Designing a minibinder against a lipocalin-like protein

The target is a lipocalin-like domain-containing protein from Pseudomonadota. Its binding site spans several strands and loops, with a mix of hydrophobic and charged side chains.

Target sequence: MKTITILLSLFAAFATSTASAEVKLQDNSKLLGKWQVTHEALALDREKKPLHVTWEFQKDGTLITTGEDARSGIGEMTIPIKYSVADGVIKKQITPGREKYEDCAVVEMDDKNVILKCKFLYLFMTRK

The binder has 63 residues and two helices, and starts as: NDENLTEEELVEKAKKAYKEYKAEYEKAQKLYKKTKSKKTKKAAGYLIYEYGSILTRILALLQ

Backbone model:
Amino acid sequence: MKTITILLSLFAAFATSTASAEVKLQDNSKLLGKWQVTHEALALDREKKPLHVTWEFQKDGTLITTGEDARSGIGEMTIPIKYSVADGVIKKQITPGREKYEDCAVVEMDDKNVILKCKFLYLFMTRK
Amino acid sequence: NDENLTEEELVEKAKKAYKEYKAEYEKAQKLYKKTKSKKTKKAAGYLIYEYGSILTRILALLQ
């Protein structure tokens, strides 16, 4: 059986790409709770840049993002966005109140560590 | 598949994302300055913060 999965036009990806060997999520149960997003990278073999971001996946489909950006002068901000798990991946709003979503695939996952691949970024997360 | 992209392709993808986020960032800034609603101003502030953060991070990743 061949499944043609369009990973969406945003990547100009293969129209027939089934080469993703990532962990397929069945639901949000393994995501629930608080995670420290520690690093990001353009690719797994590129330098990881540190982040100071916390994500909390809530059962009701809310993802609470908390981060500090000294550039803004605002200090720590907590921003809720919507998310769901479908088609084996996380689908989350890019920004609050907008109906534009992006997919984040799970590249690796265990009880305490997750690597996500979102639109163009790999995110490295550790359970709090 | 993004895992097989060349460095040049990865950079181009990040640059495209930068342009998209910059456009949204500027729209949020205009809304923040224009609005008289406290609720809308708070929402625009969230967008300015989120997009400003991602723009800075993309520039760092491209170094």

All structures and effects on binding described here are computed, not measured, and may be mistaken. Each variant adds one mutation to the incumbent, the best binder so far, and is compared with it.

1. The starting binder has no reliable placement on the target, so the contacts of its Y21, in helix 1, are unknown. What does Y21Q do? It is predicted to be damaging, and the start remains the incumbent. The variant cannot be placed reliably either, so no contact explains the result.

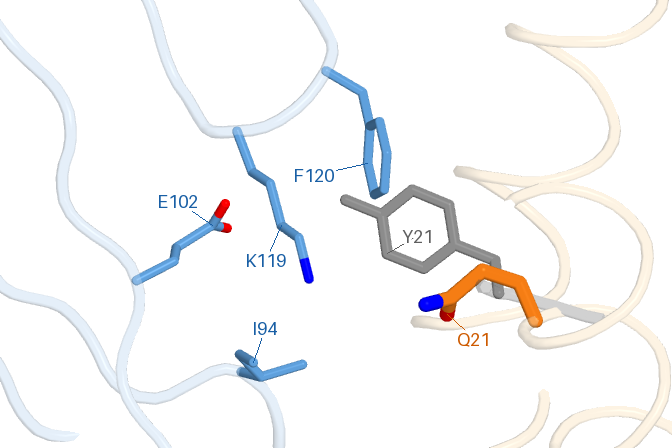
Y21Q is shown with the old side chain in gray, the new one in orange, and target I94, E102, K119 and F120 in blue. Only one of the repeated predictions is pictured each time, with dashes for its possible hydrogen bonds; the discussion ignores those that don't recur across predictions.

2. How does A14M fare, enlarging a helix 1 alanine whose partners are also unknown? Predicted affinity is lower, so alanine stays. The binding geometry is still uncertain, which leaves the cause open.

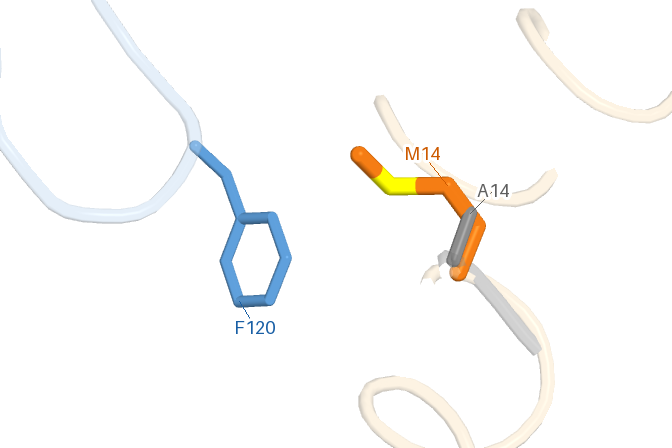
A14M appears beside target F120, with the old binder laid onto the new pose.

3. Binder A60, in helix 2, likewise has no assignable contacts. What follows from A60R? Predicted affinity is far higher, and this variant becomes the incumbent. The binder now has a well-defined placement, in which the arginine forms a salt bridge with target E40, lies against K49 and hydrogen-bonds to the backbone of P50. Its reach and positive charge probably provide an anchor that a methyl group cannot.

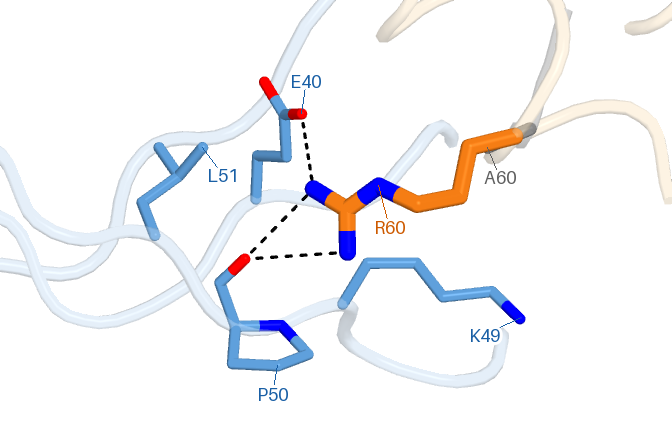
A60R is shown with target E40, K49, P50 and L51.

4. In helix 2, binder S53 only grazes target D69 and R71. What is the effect of S53F? It is predicted to be tolerated, with no clear gain, and serine stays. The ring rests against target V53 and D69, while binder L10 picks up target A43. Extra contact here apparently adds little.

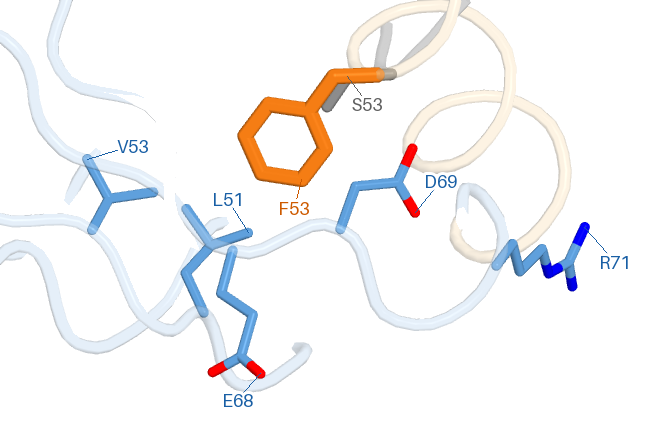
S53F is shown among target L51, V53, E68, D69 and R71.

5. Binder R60 pairs with target E40 and also engages K49 and the P50 backbone. How does R60H compare? The mutation is predicted to be damaging, so arginine is kept. Histidine retains only the contact with target K49, and packing elsewhere on helix 2 changes, with binder Y49 leaving target I74. Shorter and mostly uncharged, histidine probably cannot replace the salt bridge and hydrogen bond.

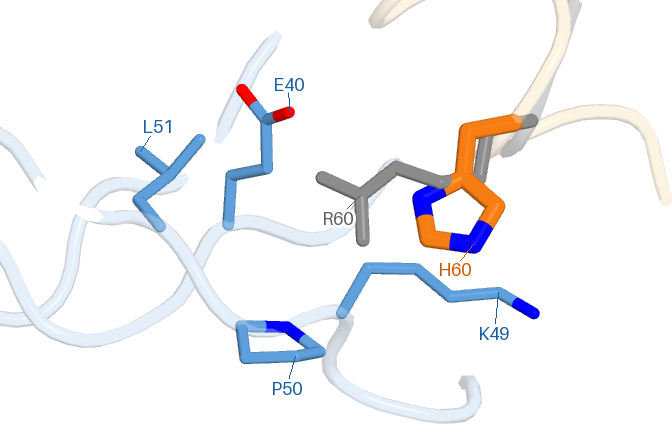
R60H appears with target E40, K49, P50 and L51.

6. What happens with E50I, where the helix 2 glutamate lies against target I79 and T95? Predicted affinity is higher, and the mutation is carried forward. Isoleucine keeps those neighbors and adds target P96. Elsewhere, binder Y51 gains target T95, while binder Y21 loses target F120. This largely nonpolar patch likely suits a hydrocarbon better than a carboxylate with no charged partner.

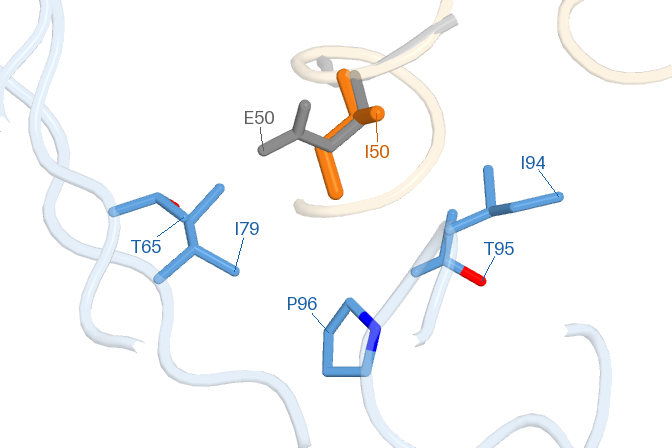
E50I is shown with target T65, I79, I94, T95 and P96.

7. Binder R57, in helix 2, rests against target E40 and L51 and forms a salt bridge with E40. What does R57N bring? Predicted affinity is far lower, and the incumbent stands. Asparagine hydrogen-bonds to target E40 and touches K49, but the salt bridge and the L51 contact are gone. The whole binder shifts, and its Y49 loses target I79 and a hydrogen bond to the G67 backbone. Arginine's length and charge seem to hold helix 2 in position.

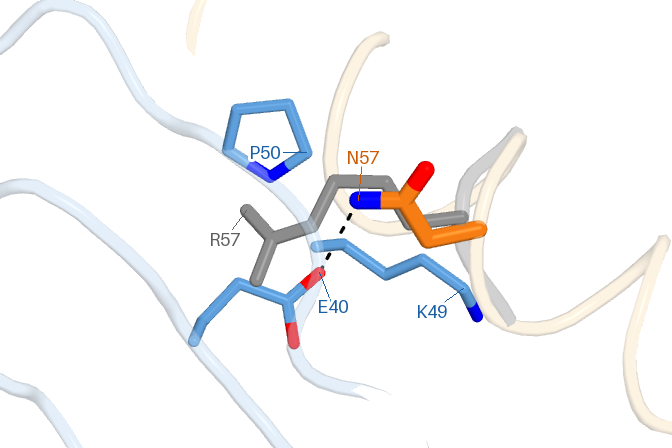
R57N is shown with target E40, K49 and P50, the old binder laid onto the new pose.

8. On helix 2, binder L47 sits against target T95 and R98. How does L47D turn out? It is predicted to be advantageous and joins the incumbent. Aspartate stays against target T95, hydrogen-bonds to it and forms a salt bridge with R98, which gives up its pairing with binder E24. The backbone of binder Y49 also gains a hydrogen bond to target R71. The likely benefit is that aspartate complements a hydroxyl and a positive charge, which leucine could only touch.

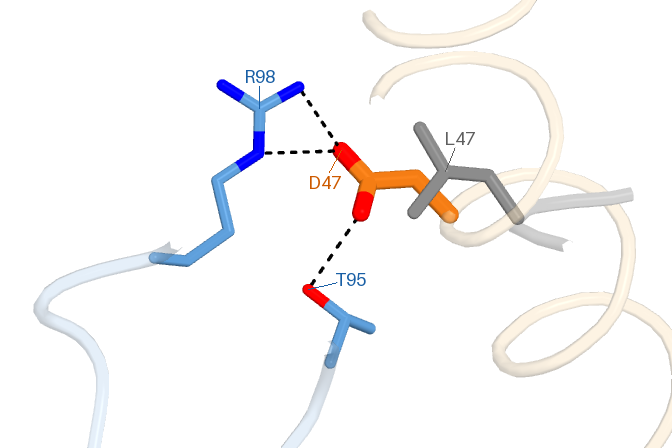
L47D appears beside target T95 and R98.

9. The ring of binder Y46, in helix 2, meets target M77, I79 and P96. Does Y46I change predicted affinity? Hardly at all, and tyrosine stays. Isoleucine loses target M77 but still covers I79 and P96, suggesting that a smaller side chain supplies enough packing.

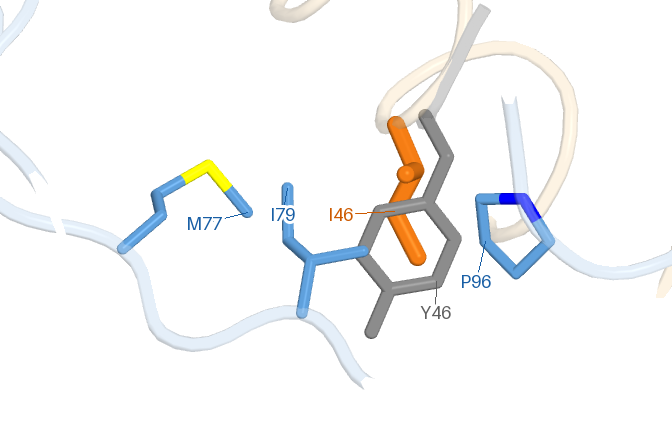
Y46I is shown with target M77, I79 and P96.

10. In the incumbent, binder I50 contacts target I79 and T95. What comes of I50Q? It is predicted to be damaging, so isoleucine is retained. Glutamine keeps those contacts and even hydrogen-bonds to the backbone of target I94. However, binder Y49 loses its bond to target R71, and binder K27 comes near the like-charged target R98. As with glutamate, the cost of partly burying a polar group probably outweighs what it gains.

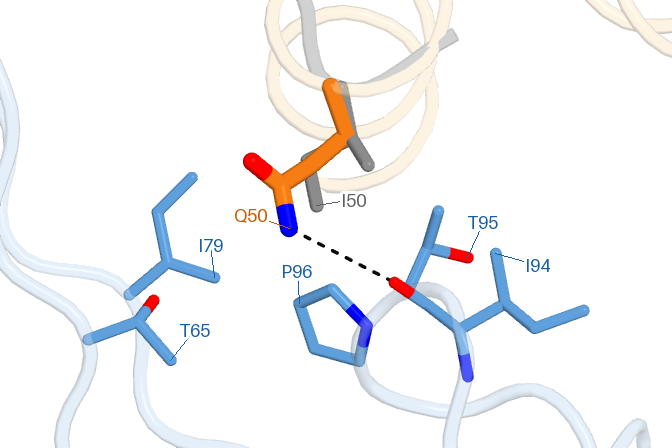
I50Q appears among target T65, I79, I94, T95 and P96.

11. What if E7D shortens the helix 1 glutamate that lies along target R46 and pairs with its charge? The mutation is predicted to be tolerated, though it is not adopted. Aspartate gives up the packing but preserves the salt bridge, so side-chain length seems to matter little here.

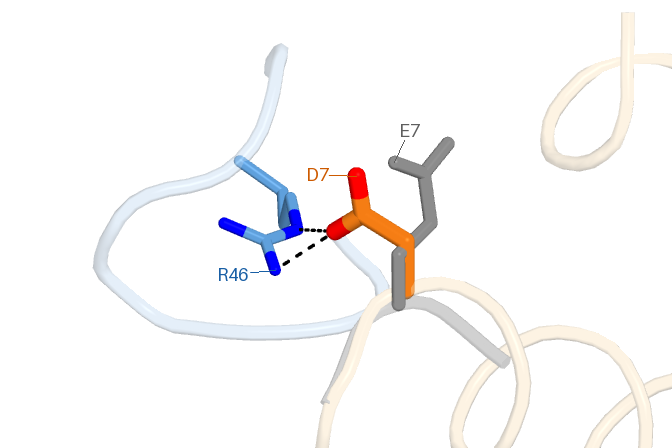
E7D is shown next to target R46.

12. Binder N1, in the N-terminal loop, only brushes target A19, S20 and Y122. How does N1S fare? Predicted affinity is essentially unchanged, and the incumbent stays. Serine has no persistent target contact, and the backbone of binder D2 loses its hydrogen bond to target Y122. Neither interaction appears to contribute much.

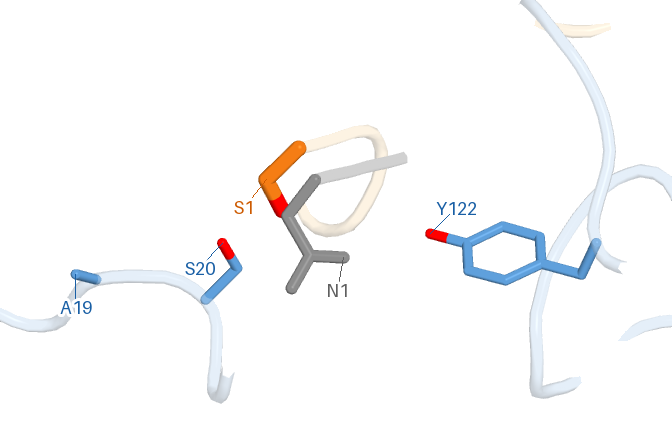
N1S appears with target A19, S20 and Y122.

13. In the same loop, binder L5 makes glancing contact with target R46. What does L5D do? It is predicted to be neutral, and leucine remains. Despite its negative charge, aspartate forms no lasting contact with that arginine or any other target residue. The position is probably too peripheral to matter.

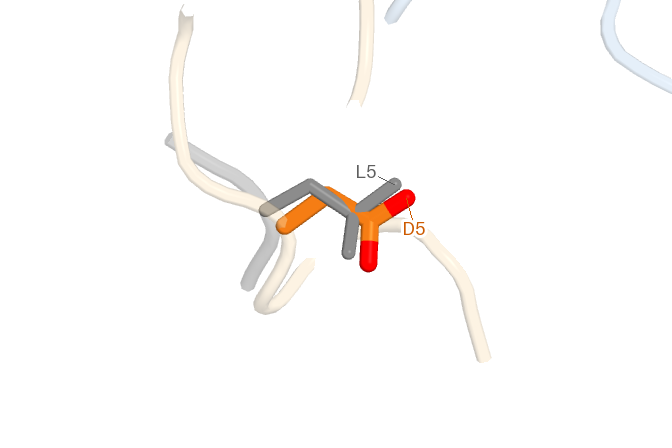
L5D is shown with no target residue close enough to be drawn.

14. Binder Y21 now leans on target K119 and F120. What is the result of Y21T? Predicted affinity is about the same, and tyrosine is kept. Threonine makes no steady contact, and binder A14 also loses target F120, so the ring appears dispensable in this incumbent. Y21Q was predicted to be damaging in the starting binder, but both the background and the replacement differ, and the contacts do not explain the contrast.

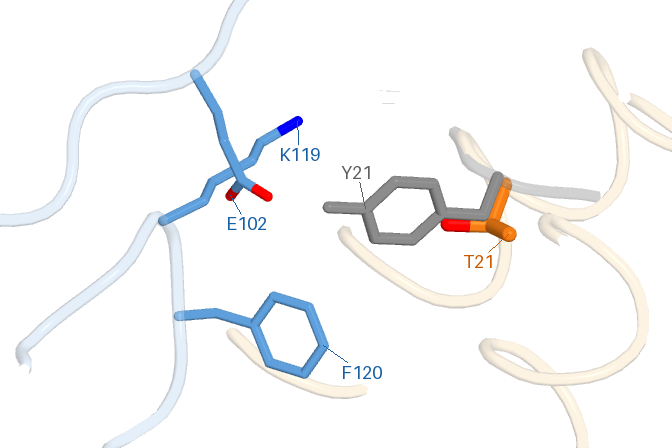
Y21T is shown with target E102, K119 and F120.

15. How does E3S compare, given that this loop glutamate only skims target S20, L44 and Y122? It is predicted to be tolerated and is not carried forward. Serine makes similarly faint contact with target A43, L44 and D45, which fits a minor role for this position.

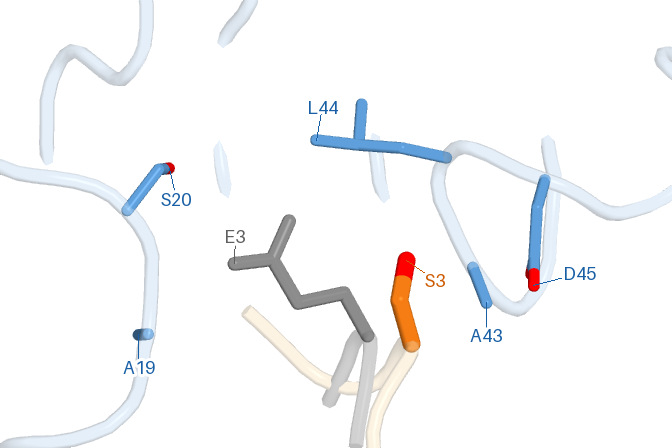
E3S appears with target A19, S20, A43, L44 and D45.

16. What happens when Y46T puts a small polar residue in place of the ring that meets target M77, I79 and P96? Predicted affinity holds about level, leaving the incumbent in place. Like isoleucine, threonine keeps target I79 and P96 and loses M77. A short branched side chain seems sufficient.

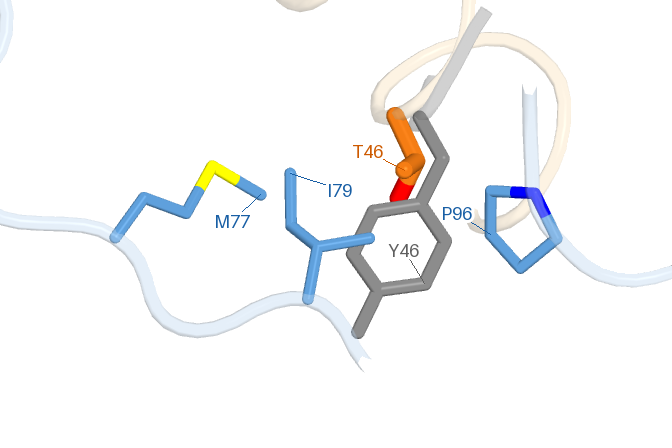
Y46T is shown beside target M77, I79 and P96.

The best design overall carries A60R, E50I and L47D. Its predicted affinity is far higher than that of the start, and its interface is modelled with confidence.

Final sequence: NDENLTEEELVEKAKKAYKEYKAEYEKAQKLYKKTKSKKTKKAAGYDIYIYGSILTRILRLLQ

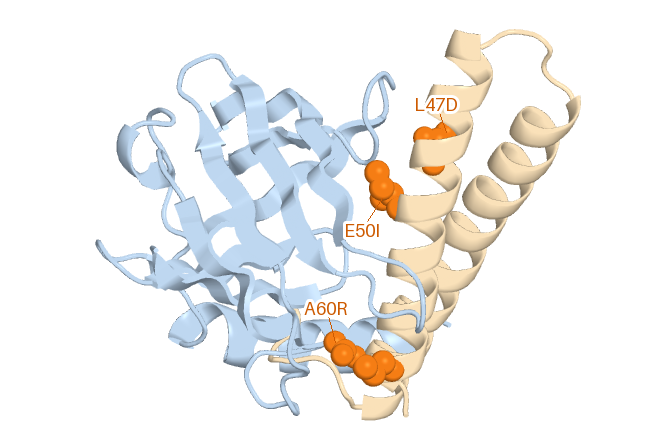
The final complex has the target in pale blue and the binder in pale orange, with the side chains changed by L47D, E50I and A60R as orange spheres.

Against this target, the predictions favor an interface carried mainly by helix 2. They call for arginines at binder positions 57 and 60 to pair with target E40, a hydrophobic residue such as isoleucine at position 50 against target I79 and T95, and aspartate at position 47 to engage target T95 and R98. Helix 1 adds an acidic residue at position 7 opposite target R46, and an alanine at position 14 against target F120. Binder positions 1, 3, 5, 46 and 53 accept the replacements tried with little predicted effect, while position 21 gives mixed results. The predictions argue against shorter, uncharged residues at 57 or 60, polar or acidic residues at 50 and, on evidence from the starting binder alone, methionine at 14 or glutamine at 21.